Reading a nanobody interface with a DNA repair methyltransferase

The target, bacterial methylated-DNA--[protein]-cysteine S-methyltransferase, or possibly one domain of it: MKTNFKEKIYSLTKLIPRGKVATYGQLAKLAGHPKAARAVGVFMKNNPHAPLVPCHRVVASDGSLTGYSGRGGIDKKRQMLKDEGVSFNKEKVDLSTTSWKV

The starting nanobody: QVQLVESGGGLVQPGGSLRLSCVDSRSTISDTFRNWYRQAPGKERELVAALLDSGRTIYADSVKGRFTISRDNAKNTVYLQMRDLKPEDTAVYYCNLLFVTTVPPGPWGQGTQVTVSS

Structure prediction before any mutation:
Amino acid sequence: MKTNFKEKIYSLTKLIPRGKVATYGQLAKLAGHPKAARAVGVFMKNNPHAPLVPCHRVVASDGSLTGYSGRGGIDKKRQMLKDEGVSFNKEKVDLSTTSWKV
Amino acid sequence: QVQLVESGGGLVQPGGSLRLSCVDSRSTISDTFRNWYRQAPGKERELVAALLDSGRTIYADSVKGRFTISRDNAKNTVYLQMRDLKPEDTAVYYCNLLFVTTVPPGPWGQGTQVTVSS
């Protein structure tokens, strides 16, 4: 295998625009492994390139913030998304307005 | 070393069309994404279109239905066909290869200017 699944996930994550979010399952599907959402979650949690690979823009399918690899954890992830103009409904991202449509 | 050269920009009236070209001086790198970005004065560079290694395409909402990304492997060229151009499409357009090991995204060229005005 010439292409690393983790590398493809990070490359796809780089495509997510500021102010938009993708889900772990969405990235898994785009990478050709639609059942691998949990693995994508692990890649985001262990991202050594935050925020240049913007893992803060990746959320659970219900909009929940499940973790952040950068300093400050989930609170920092929430603040970064708010600074980018992402809307929240209480503790969850409002996917209806901010989902990356691919 | 990657060398991408953009061309095909120009001045066009609203509703017009342009076809941008991006020549990749390296022969086939089949496991990379080929992307078009644009940057208007005073704004951040934004993704316009991506052609994934699978052949799947991704478009910014603002250009869906108007722009088409494609490639011609025989010419090592990626195209951005732009139709129904609007003043808000005015920007310098850049092509780029995206690979995880290039952080930030790989080297940017000079780009090609697209100006849409009446």

The site centred on the target's helical residues Glu7, Lys8, Ser11, Leu12, Lys14 and Leu15, with Leu30 and the loop residues Asn4, Arg18, His49, Leu52 and Trp100 to Val102 around them. Residues are numbered sequentially along each chain, not by an antibody scheme. Every structure here was predicted, and every verdict on binding was computed from those models rather than measured. Each mutant was built on and compared with the reference, the best design up to that point, and its edits were discarded unless it became the new reference.

1. The Asn35Gly + Arg56Phe mutant's predicted engagement with the target faded. In CDR2, Phe56 lay against target Lys29 and Leu30 but could not make arginine's hydrogen bond to the target Val102 backbone. Gly35 gave up a faint CDR1 contact with target Leu15, which binder Phe33 also lost. New contacts around target Leu30 apparently did not compensate.

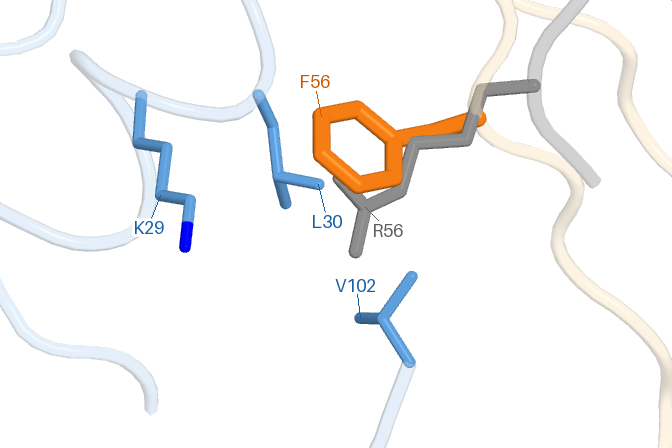
Arg56Phe near target Lys29, Leu30 and Val102, with the old side chain gray, the new one orange and target residues blue. Here and below, any dashes link polar atoms that lie close in one sampled model; the text follows the consensus of the predictions, so the two can differ.

2. After Asp31Ala + Ala50Lys, the binder was predicted to bind far more loosely, and no reliable placement emerged. Alanine could not keep the hydrogen bond from CDR1's Asp31 to target Thr3. In CDR2, a long, charged lysine replaced a methyl group resting on target Leu15, plausibly a poor match for that nonpolar surface.

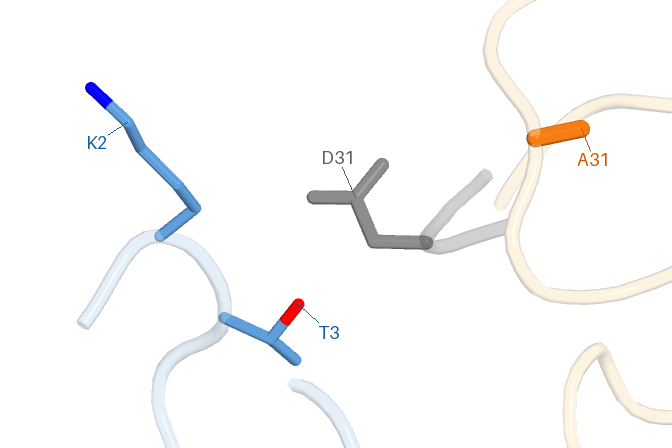
Asp31Ala, laid onto the earlier design's pose, near target Lys2 and Thr3.

3. For Phe33Trp + Leu52Arg, the prediction was much looser binding, with the complex left uncertain. CDR1's Phe33 had covered target Lys8, Ser11, Leu12 and Leu15, and CDR2's Leu52 had met target Leu12. A larger ring or a charge could each have disturbed this hydrophobic patch.

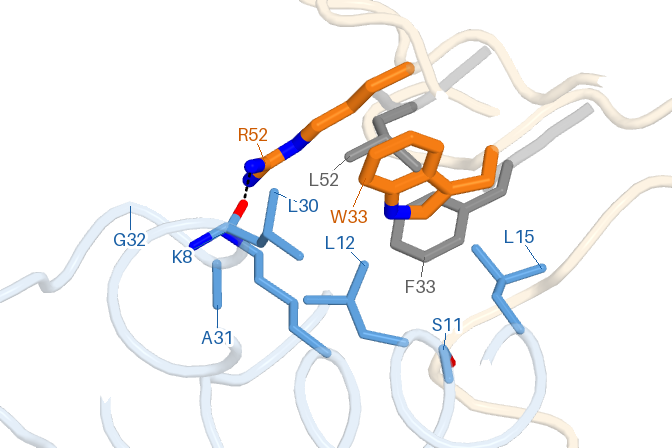
Phe33Trp + Leu52Arg near target Lys8, Ser11, Leu12 and Leu15.

4. With Asp31Tyr + Leu52Phe included, the binder was expected to fall far below the reference. Aromatic rings replaced the small polar partner of target Thr3 and the aliphatic partner of target Leu12. Crowding was possible, but without a trustworthy model the cause stayed open.

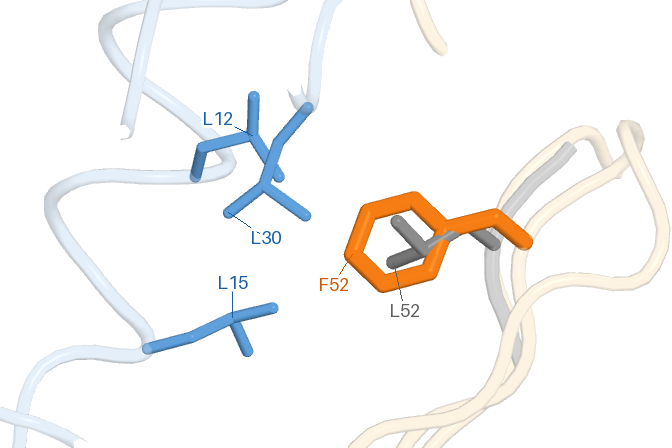
Leu52Phe, laid onto the earlier design's pose, near target Leu12, Leu15 and Leu30.

5. The Asp31Arg + Leu98Met mutant's modelled engagement remained steady. In CDR3, methionine kept leucine's contacts with target Ser11, Lys14 and Leu15, as might be expected of a similarly sized nonpolar chain. Arg31 exchanged the hydrogen bond to target Thr3 for one to the target Met1 backbone, suggesting some freedom at this edge.

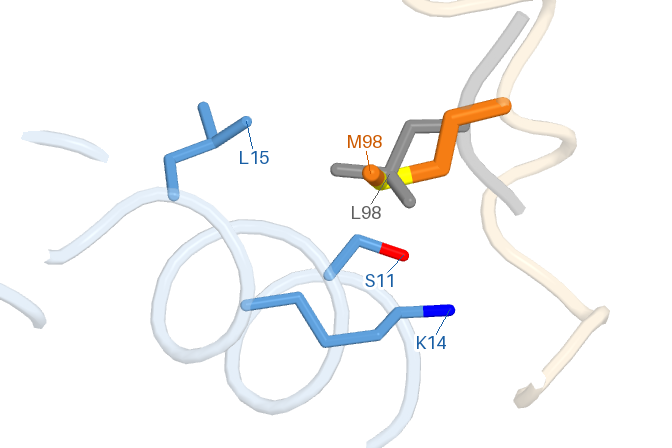
Leu98Met beside target Ser11, Lys14 and Leu15.

6. After Phe33Pro + Val103His, computed binding was far looser, and the binder found no dependable position. Proline removed the broad ring lying on the target helix and constrained the CDR1 backbone. Histidine put a polar ring where CDR3's Val103 had met target Leu52. Either could have cost hydrophobic packing.

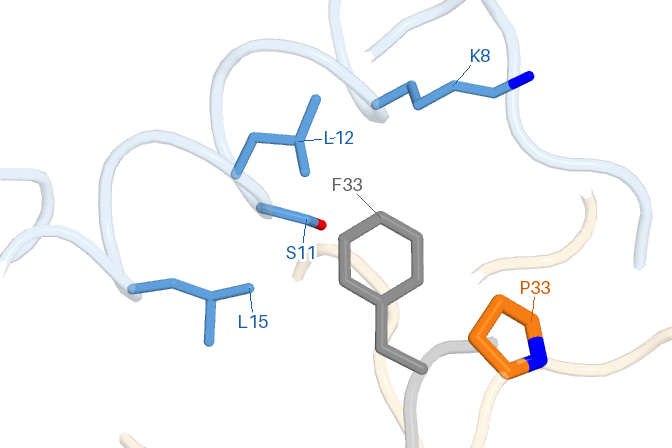
Phe33Pro near target Lys8, Ser11, Leu12 and Leu15.

7. For Ser54Asp + Val100Tyr, the prediction was tighter binding, and this mutant became the reference. Ser54 in CDR2 had lacked a steady partner, whereas aspartate joined binder Asp53 in forming salt bridges to target Lys8. In CDR3, Tyr100 kept valine's contacts with target Glu7 and Tyr10 and added a backbone hydrogen bond to target Lys14. These gains apparently outweighed lost hydrogen bonds to the target's Lys101 and Val102 backbone.

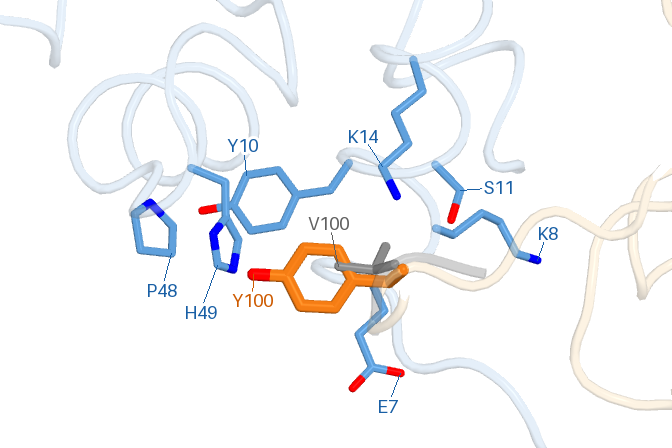
Val100Tyr among target Glu7, Lys8, Tyr10, Ser11 and Lys14.

8. With Leu52Phe + Leu98Glu included, the binder was expected to underperform the reference. Glu98 formed a salt bridge with target Lys14 but surrendered leucine's packing on the helix. Phe52 still reached target Leu12, while binder Phe33 lost both that residue and target Lys8. The new ion pair seemingly could not repay the lost packing.

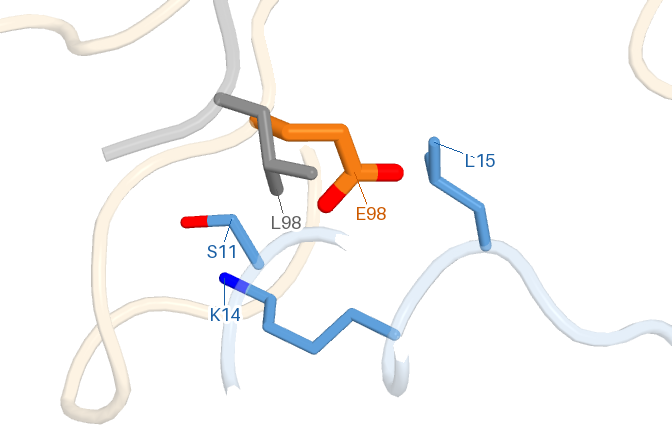
Leu98Glu beside target Ser11, Lys14 and Leu15.

9. The Ser30Glu + Leu98Gln mutant's predicted engagement held level. Gln98 kept leucine's contact with target Leu15 and hydrogen-bonded to the target Ser11 backbone, so a neutral polar chain seemed acceptable there. In CDR1, Glu30 only grazed target Lys2, where serine had had no regular partner.

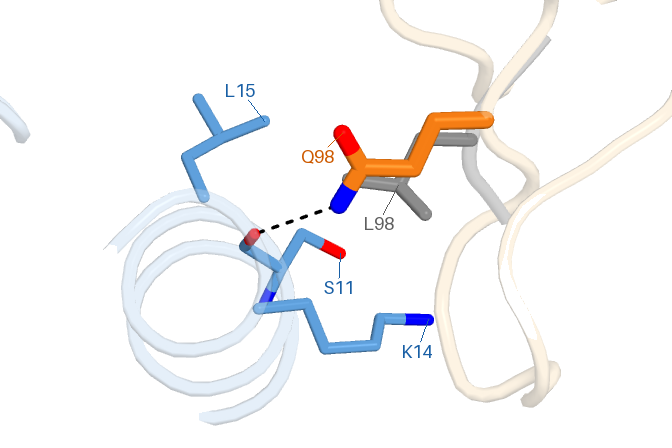
Leu98Gln beside target Ser11, Lys14 and Leu15.

10. After Asp31Tyr + Phe33Glu, the binder was predicted to bind much more loosely and could not be placed with confidence. Asp31 had rested against target Lys2 in this reference. Glu33 brought a charge to the spot facing target Leu12 and Leu15, a likely penalty, although Tyr31 had now appeared in two unresolved complexes.

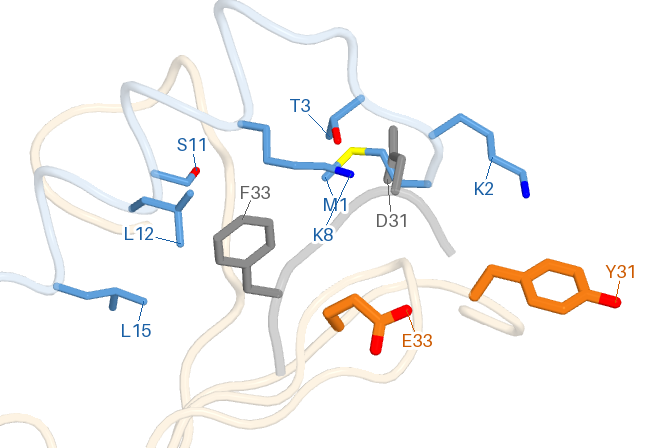
Phe33Glu + Asp31Tyr near target Lys2, Thr3, Lys8, Leu12 and Leu15.

11. For Phe33Tyr + Asp53Ser, the prediction was looser binding. Tyr33 retained packing on target Ser11, Leu12 and Leu15 and hydrogen-bonded to the target Lys8 backbone. Ser53 lost aspartate's salt bridge to target Lys8 and hydrogen bond to target Thr3. Those losses offered an explanation, but the added hydroxyl on the ring could also have mattered.

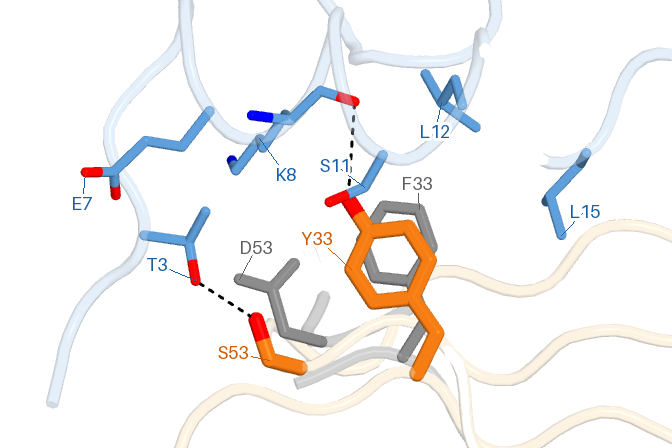
Phe33Tyr + Asp53Ser near target Thr3, Lys8, Ser11, Leu12 and Leu15.

12. With Leu52His + Phe99Met included, the binder was expected to trail the reference badly, and its placement was uncertain. Histidine offered target Leu12 a polar partner in place of leucine. Phe99 had bonded to target Lys14 through its backbone, so any harm from methionine may have come through CDR3's shape.

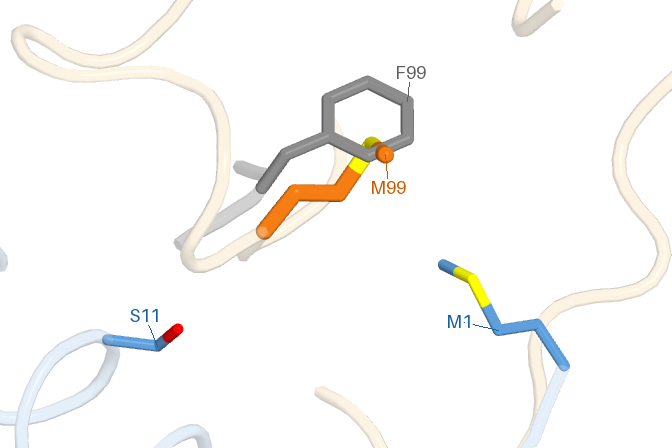
Phe99Met with target Met1 and Ser11.

13. The Ala50Trp + Asp53Asn mutant's computed engagement faded sharply, leaving no convincing complex. Ala50 had just brushed target Leu15, and tryptophan, like lysine earlier, may have been too large for the space. Asparagine also removed the charge that had paired with target Lys8.

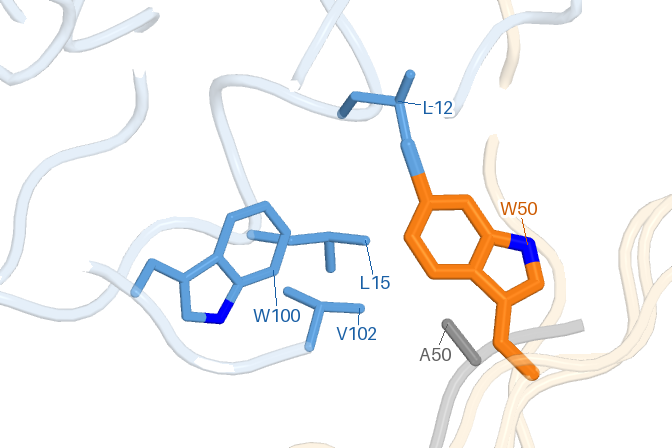
Ala50Trp near target Leu12, Leu15, Trp100 and Val102.

14. After Asp53Gln + Tyr100Phe, the binder was predicted to bind about as before. Phe100 reproduced tyrosine's contacts with target Glu7, Tyr10 and Lys14, suggesting that the hydroxyl was dispensable. Gln53 lost the salt bridge to target Lys8 but kept the hydrogen bond to target Thr3. A charge at 53 therefore seemed optional, perhaps because binder Asp54 remained.

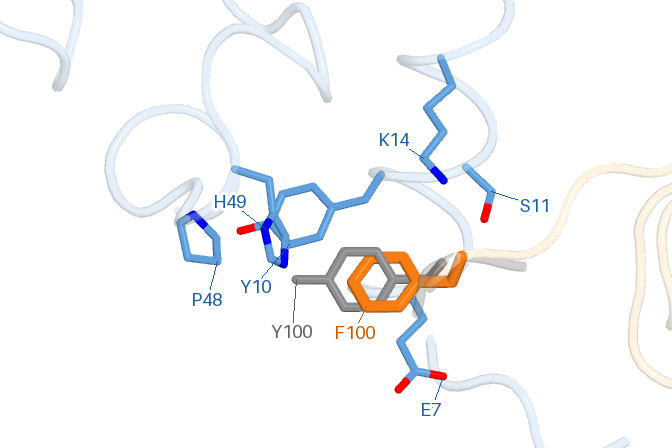
Tyr100Phe among target Glu7, Tyr10, Ser11 and Lys14.

15. For Arg56Lys + Pro104Gly, the prediction was tighter binding, and the mutant became the reference. Arg56 had lain against target Gly32, while lysine only skimmed target Leu30 and Gly32. Neither residue at 104 held a steady target contact, so the edited positions explained little. Binder Tyr100, however, gained packing on target Lys8 and Ser11 while losing its backbone hydrogen bond; glycine may have let CDR3 settle differently.

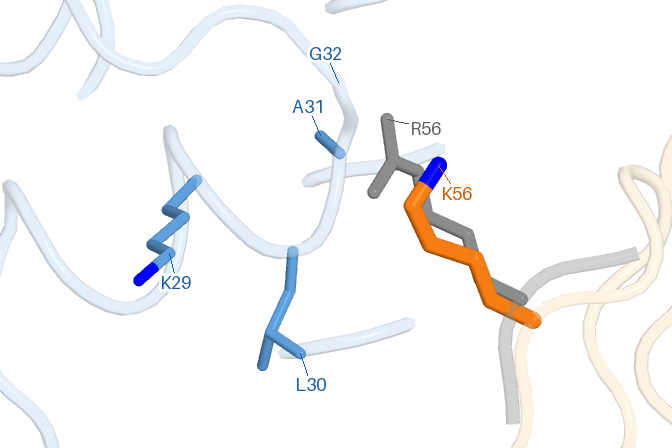
Arg56Lys near target Lys29, Leu30, Ala31 and Gly32.

16. With Phe33Leu + Tyr100Trp included, the binder was expected to underperform the reference by a wide margin. Leu33 kept only target Ser11 from phenylalanine's footprint, and Trp100 kept target Glu7 but lost Lys8 and Ser11. Both replacements were hydrophobic, which suggested that this helix face also demanded the proper shape.

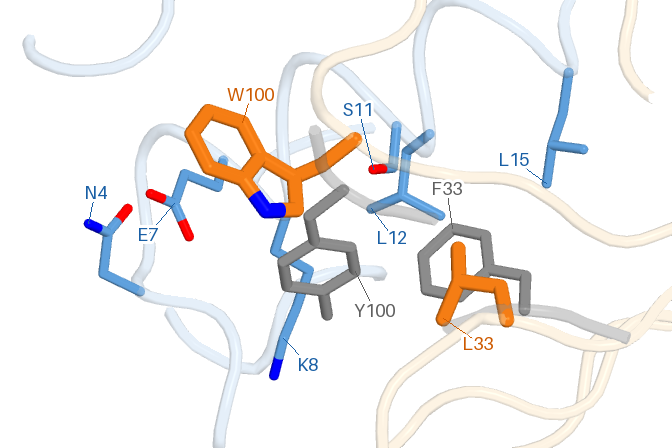
Tyr100Trp + Phe33Leu near target Glu7, Lys8, Ser11, Leu12 and Leu15.

17. The Ile29Leu + Ile58Thr mutant's modelled engagement dropped steeply. CDR1's position 29 had no steady target contact before or after. In CDR2, Thr58 kept target Trp100 and Val102, even hydrogen-bonding to the former, but lost target Leu30. Binder Phe33 and Asp54 both let go of target Lys8, so a smaller, polar residue at 58 or repacking around 29 may have shifted the interface.

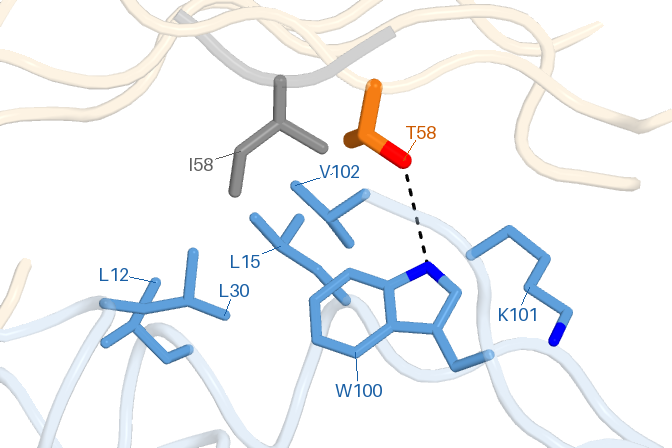
Ile58Thr near target Leu30, Trp100 and Val102.

18. After Ile29Met + Leu98Trp, the binder was predicted to bind more loosely. Met29 likewise found no lasting target partner. Trp98 kept target Lys14 and Leu15 but lost Ser11, and binder Tyr100 withdrew from target Lys8 and Ser11. The bulky indole may have displaced its CDR3 neighbour.

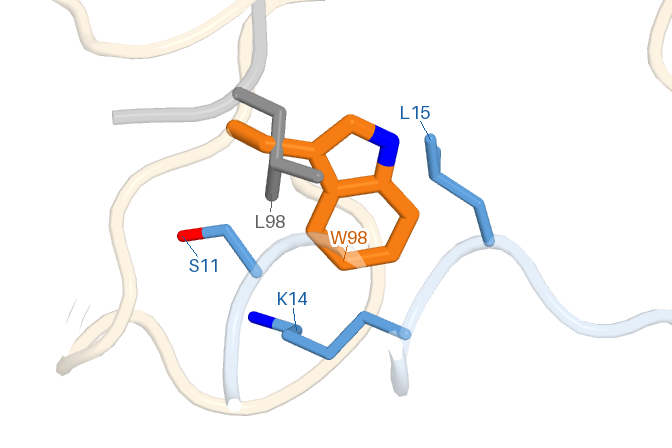
Leu98Trp beside target Ser11, Lys14 and Leu15.

19. For Asp31Asn + Ile58Leu, the prediction was tighter binding, and the mutant became the reference. Asp31 had only skirted the target's N-terminus, whereas Asn31 hydrogen-bonded to target Asn4, which binder Tyr100 now also touched. Leu58 stayed on target Trp100 and Val102, and binder Lys56 took over its contact with target Leu30. A defined polar contact with preserved hydrophobic cover may explain the gain.

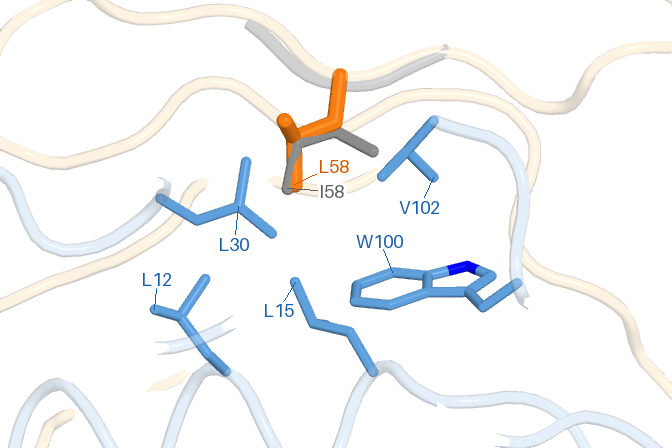
Ile58Leu near target Leu30, Trp100 and Val102.

That last reference was the best design overall, with a confidently modelled interface and predicted binding far better than the start's. It carried Asp31Asn + Ser54Asp + Arg56Lys + Ile58Leu + Val100Tyr + Pro104Gly.

Its sequence: QVQLVESGGGLVQPGGSLRLSCVDSRSTISNTFRNWYRQAPGKERELVAALLDDGKTLYADSVKGRFTISRDNAKNTVYLQMRDLKPEDTAVYYCNLLFYTTVGPGPWGQGTQVTVSS

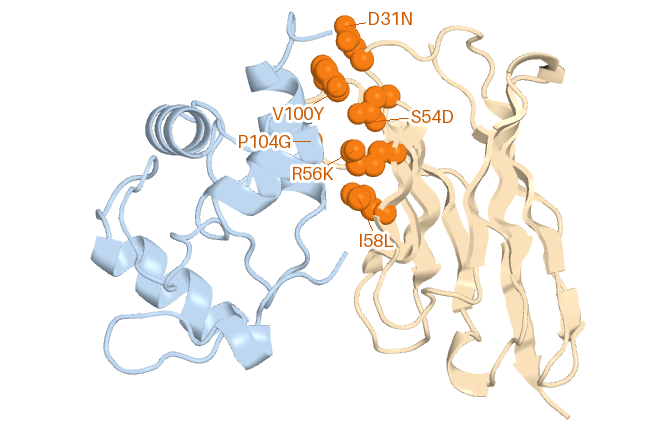
The whole final complex, target pale blue and binder pale orange, with side chains that differ from the start as orange spheres.

Because edits always came in pairs, single-position preferences remain inferences. The predictions favored hydrophobic cover of the target helix: binder Phe33 across target Lys8, Ser11, Leu12 and Leu15, flanked by binder Leu47 and Leu52 and a small residue at 50. Position 98 accepted leucine, methionine or glutamine, and position 100 suited tyrosine or phenylalanine beside target Glu7. Around this core, they favored acidic CDR2 residues facing target Lys8, asparagine at 31 for target Asn4, lysine at 56 by target Leu30, and leucine at 58 on target Trp100 and Val102. The final model also held a binder Thr102 backbone hydrogen bond to target Lys14, binder Val103 against target His49 and Leu52, and a framework salt bridge from Glu44 to target Arg18.

The predictions disfavored every mutant that replaced binder Phe33 or Leu52, enlarged Ala50, or put tryptophan at 98 or 100. They also argued against trading packing on the helix for a new salt bridge or hydrogen bond.